The binder covers a patch of β-strands and adjoining loops on large ribosomal subunit protein uL24, where aromatic side chains lie among lysines and glutamates. It is a 117-residue nanobody, numbered here sequentially rather than by an antibody scheme.

Target sequence: MSEKPRKQRKKRENASHHRKRKIMSSNLSEELRDEYGTRSLPVREGDEVEIMRGQFKGYVNKVAEVDRRNEKIYVEKVTVEKADESKEPYGIHPSNLKITDLDLSDPWRKEKVENIAEEEGS

Starting binder: EVQLVESGGGLVQPGRSLTLSCAASGSKIKRYEMGWYRQAPGKQRELVAAILGEVGQYADSVKGRFTISRDNAKNSIYLQMNSLRPEDTALYYCARIRRSDNLPDYWGQGTQVTVSS

At the start, the binder's CDR1 loop meets target Glu50, Val60 and Lys77. CDR2 contacts target Gln55, Phe56, Tyr59, Lys77 and Lys87, while CDR3 reaches Val60, Asn61 and Lys77. All structures and outcomes here are computed, and none has been confirmed by experiment.

Let's talk about R99I with N102D. The pair is predicted to hurt binding relative to the start, our current lead. In CDR3, Arg99 hydrogen-bonds to the backbone of target Val60 and rests against Val60 and Asn61, while Asn102 lies against target Lys77. Isoleucine's side chain cannot make that hydrogen bond, a plausible cost, but the variant has no reliable placement and neither mutation can be singled out.

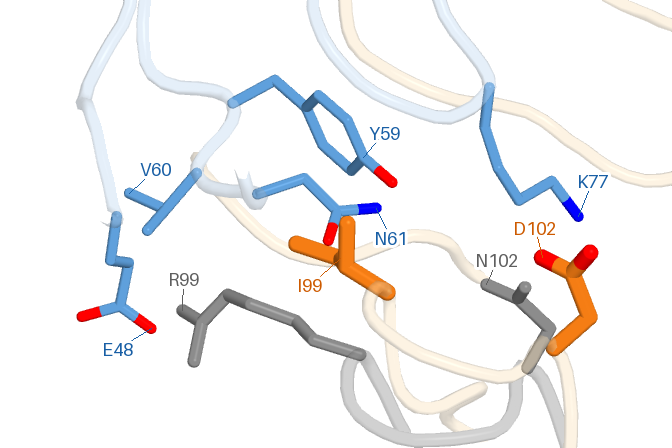
R99I and N102D overlaid on the lead's pose near target Val60, Asn61 and Lys77, with old side chains gray, new ones orange and target residues blue. These views use one predicted model apiece and draw its polar contacts as dashes; some don't hold up in repeat predictions, and the text doesn't count them.

What happens to predicted binding with R31V and L52Q is that it goes down. Arg31 in CDR1 forms a salt bridge with target Glu50 and both touches and backbone-bonds to Val60. Leu52 in CDR2 nestles against target Phe56, Tyr59 and Lys77. The new contacts are uncertain, so the lost charge, the polar amide beside aromatic rings, or both could be responsible.

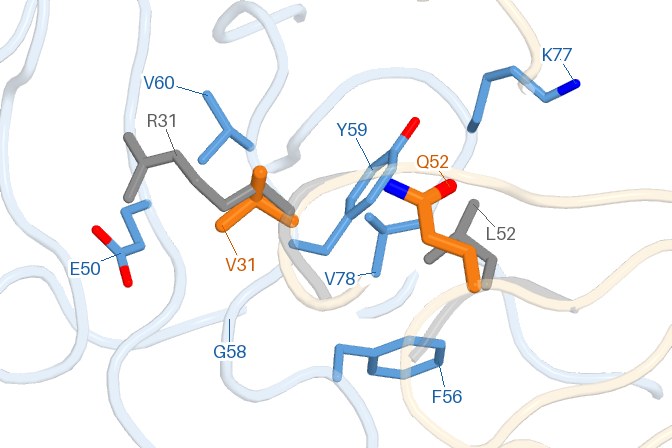
R31V and L52Q overlaid on the lead's pose near target Glu50, Phe56, Tyr59 and Val60.

The binder is changed by N102Q. What follows for modelled binding is impairment. Glutamine keeps the amide of Asn102 but adds a methylene. The variant cannot be placed with confidence, though the result suggests that the shorter side chain fits better against target Lys77.

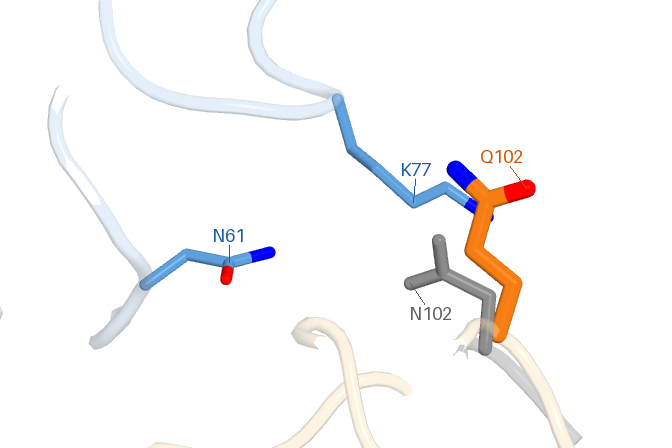
N102Q overlaid on the lead's pose near target Asn61 and Lys77.

The predicted effect of G53A with Q57G on binding is negative. In CDR2, Gly53 grazes target Gln55 and Phe56, and Gln57 hydrogen-bonds to target Lys87. No dependable complex emerges. Removing the glutamine side chain may forfeit that bond, and alanine may crowd the loop.

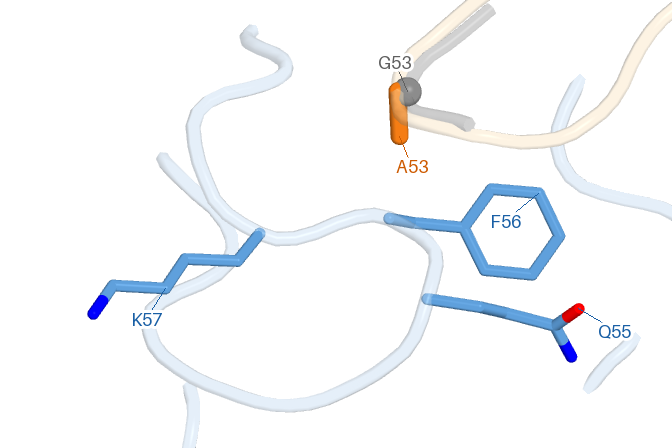
G53A overlaid on the lead's pose near target Gln55, Phe56 and Lys57.

Computed for K30P with Y32I: weaker binding to the target. Both original CDR1 residues only brush target Tyr59, with Lys30 also near Gly58, and the variant's placement is uncertain. Such light contacts explain little, although proline's restricted backbone or the loss of the aromatic ring could reshape the loop.

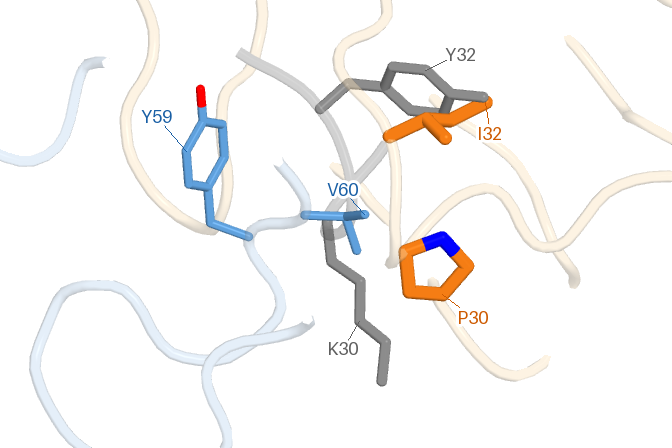
K30P and Y32I near target Tyr59 and Val60.

Variant K30S behaves in the prediction as a greatly improved binder. Where Lys30 hardly met the target, Ser30 makes a backbone-to-backbone hydrogen bond with target Tyr59. Since the serine hydroxyl takes no part in that bond, the smaller, uncharged residue probably helps by letting CDR1 settle against the target strand. This variant becomes the current lead.

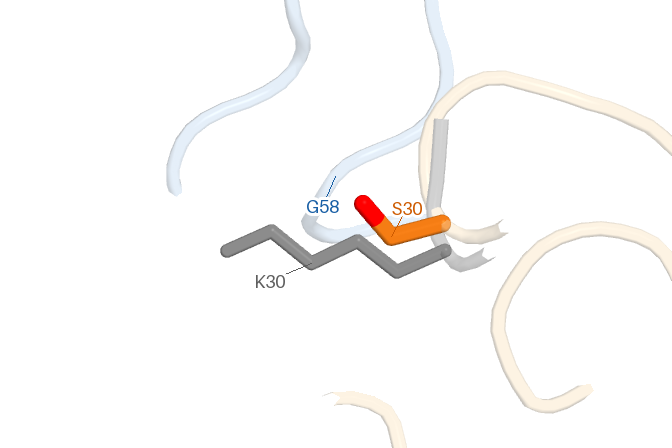
K30S near target Gly58.

Let's talk about V55S. It is expected to hurt binding. Val55 in CDR2 sits against target Gln55 and Phe56, whereas serine keeps only the Phe56 contact. A branched, nonpolar side chain seems to cover this target loop better than a small polar one.

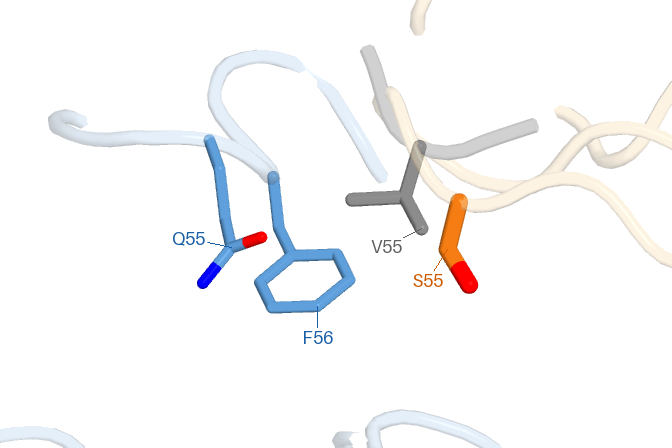
V55S near target Gln55 and Phe56.

With R31G and E54A together, predicted binding goes up. Gly31 gives up the salt bridge to target Glu50 and the packing against Val60, but keeps its backbone hydrogen bond to Val60. In CDR2, Ala54 likewise keeps the backbone bond to target Gln55. Binder Ser30 loses its bond to Tyr59, so the contacts do not explain the gain, and neither mutation can claim it alone. Both join K30S in the current lead.

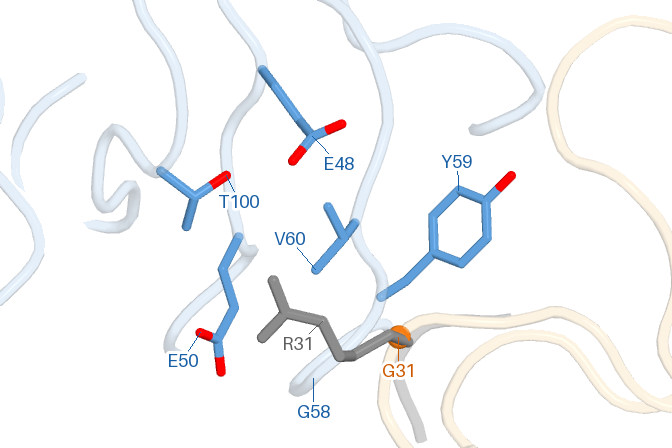
R31G near target Glu50, Tyr59 and Val60.

The binder is changed by D101S, and what follows for computed binding is severe impairment. Asp101 in CDR3 has no stable contact with the target, and the variant finds no convincing position, so contacts cannot account for this. The aspartate may help hold its own loop in shape.

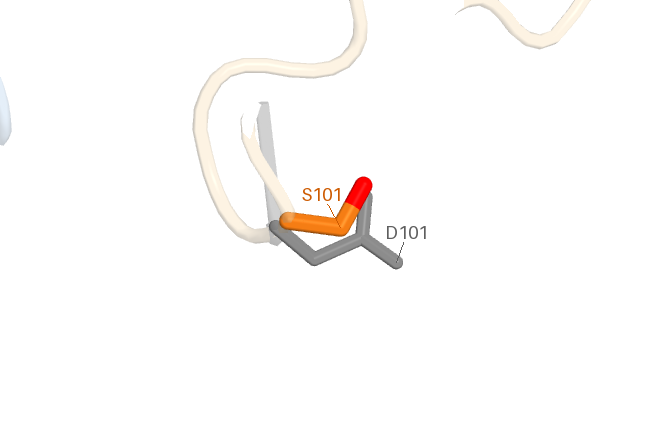
D101S overlaid on the lead's pose, with no target residue close enough to draw.

The effect of L52M with I97W on predicted binding is strongly negative. Binder Leu52 fits against target Phe56, Tyr59 and Lys77, while Ile97 in CDR3 just skims Lys77. The new arrangement is unresolved. Flexible methionine may fit the aromatic patch less well, or bulky tryptophan may crowd its surroundings.

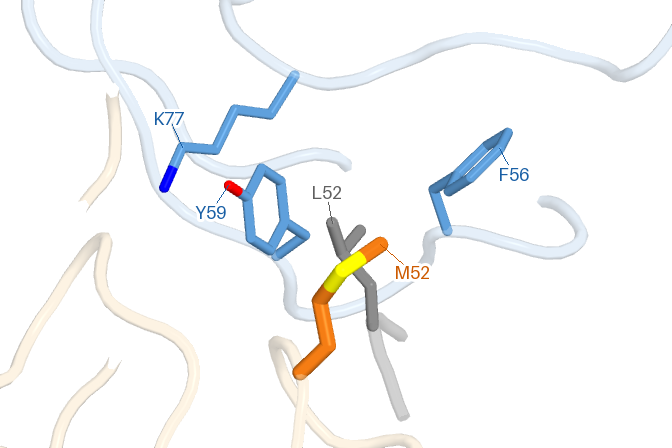
L52M near target Phe56, Tyr59 and Lys77.

Computed for S30G with E33K: much weaker binding. In the current lead's CDR1, Ser30 lightly touches target Gly58 and Tyr59, and Glu33 forms a salt bridge with target Lys77. Reversing that charge would set two lysines face to face, a likely penalty. However, there is no trustworthy complex to inspect, and glycine could also loosen the loop.

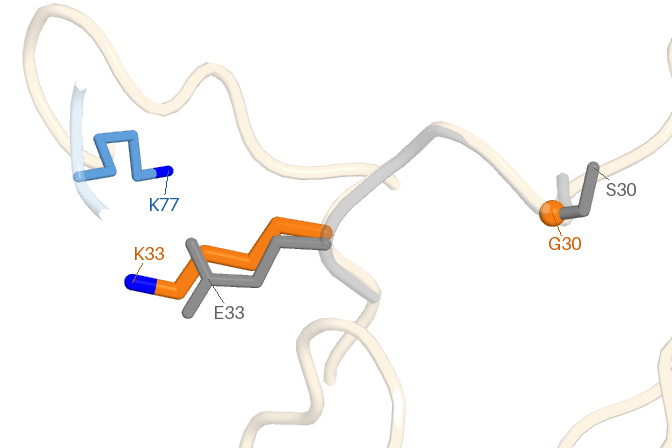
S30G and E33K overlaid on the lead's pose near target Lys77.

Variant L52Q, this time without a partner mutation, is modelled as a badly compromised binder. Leucine's packing against target Phe56, Tyr59 and Lys77 gives way to no well-defined arrangement. With the mutation isolated, we can infer that these rings and the lysine's hydrocarbon stem prefer a nonpolar neighbor to an amide.

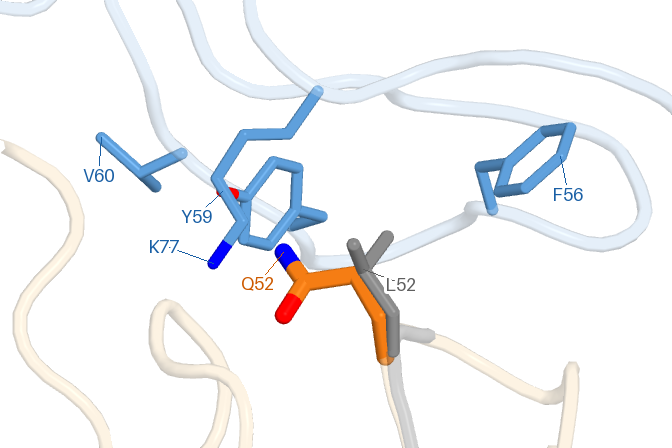
L52Q overlaid on the lead's pose near target Phe56, Tyr59 and Lys77.

Let's talk about N102W. It hurts predicted binding. In the current lead, binder Asn102 hydrogen-bonds to target Lys77, whereas tryptophan only leans against it. Together with N102Q, this suggests that the position suits a compact side chain.

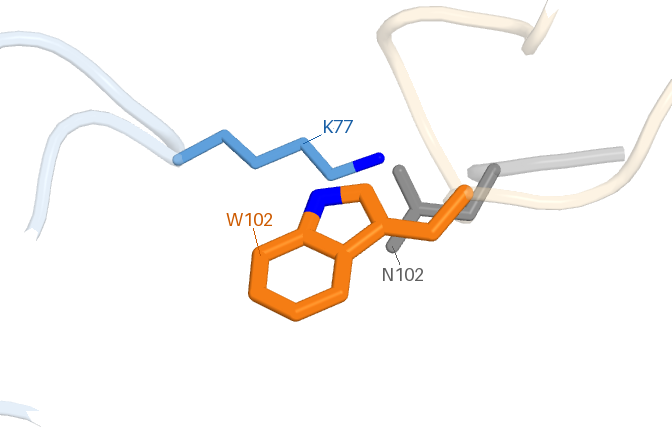
N102W near target Lys77.

What happens to modelled binding with A54V is that it goes down. Binder Val54 retains the backbone hydrogen bond to target Gln55 and adds packing against that residue, so the contacts offer no reason for the decline. Perhaps β-branched valine suits the loop's backbone shape less well than alanine does.

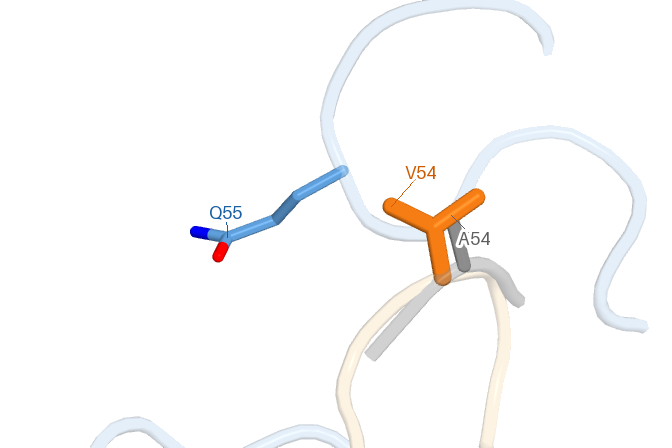
A54V near target Gln55.

The binder is changed by G53D and R98K. What follows is a large predicted impairment of binding. Binder Gly53 grazes target Gln55, Phe56 and Lys57, and Arg98 in CDR3 scarcely reaches target Lys77. The variant cannot be positioned reliably. Both trials replacing Gly53 fare worse, hinting at a need for glycine, but each carries a second mutation.

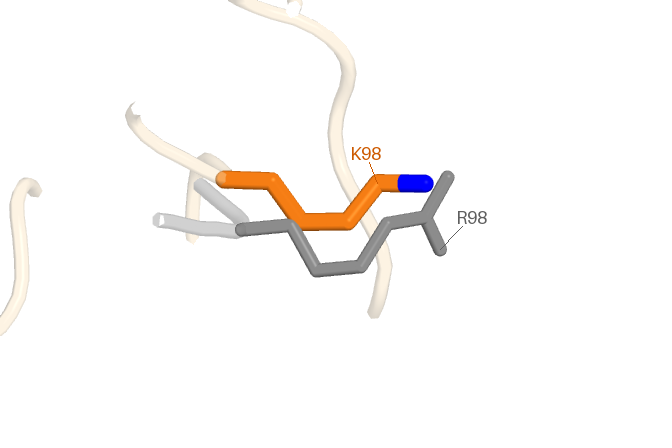
R98K overlaid on the lead's pose, with no target residue close enough to draw.

The computed effect of L52I on binding is positive. Like leucine, Ile52 sits against target Phe56, Tyr59 and Lys77. Elsewhere, binder framework residue Lys63 gains a salt bridge with target Glu81, while binder Asn102 loses its hydrogen bond to Lys77 but stays in contact. Moving the side chain's branch point may shift how the nanobody sits while preserving the nonpolar fit. The mutation is carried forward.

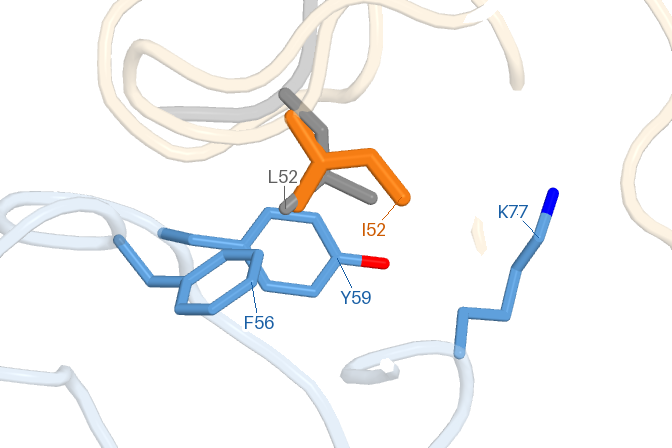
L52I near target Phe56, Tyr59 and Lys77.

The best design in the series combines K30S, R31G, L52I and E54A, and is predicted to bind far better than the start.

Final binder: EVQLVESGGGLVQPGRSLTLSCAASGSKISGYEMGWYRQAPGKQRELVAAIIGAVGQYADSVKGRFTISRDNAKNSIYLQMNSLRPEDTALYYCARIRRSDNLPDYWGQGTQVTVSS

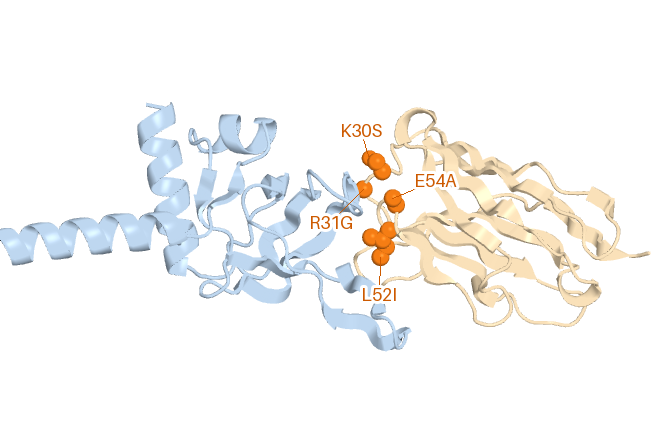
The whole final complex, with the target pale blue, the binder pale orange and side chains that differ from the start as orange spheres.

Against this target, the predictions favor a nonpolar center with polar contacts around it. Binder position 52 wants a branched hydrophobic side chain on target Phe56, Tyr59 and Lys77, with isoleucine ahead of leucine, and Val55 extends that cover onto target Gln55. Around them, binder Glu33 and Lys63 pair with target Lys77 and Glu81, respectively. Binder Gln57 hydrogen-bonds to target Lys87, Arg99 engages target Val60 and Asn61, and compact Asn102 rests on Lys77. Binder positions 31 and 54 bond through their backbones to target Val60 and Gln55, and glycine and alanine are favored there as a pair, alongside serine at position 30.

The predictions argue against glutamine at binder position 52, serine at 55, valine at 54 and larger residues at 102. They also favor keeping Asp101, although it makes no steady target contact. Less certainly, because the evidence comes from paired mutations, they discourage reversing the charge of Glu33, replacing Gly53 or Arg99, and putting proline at position 30.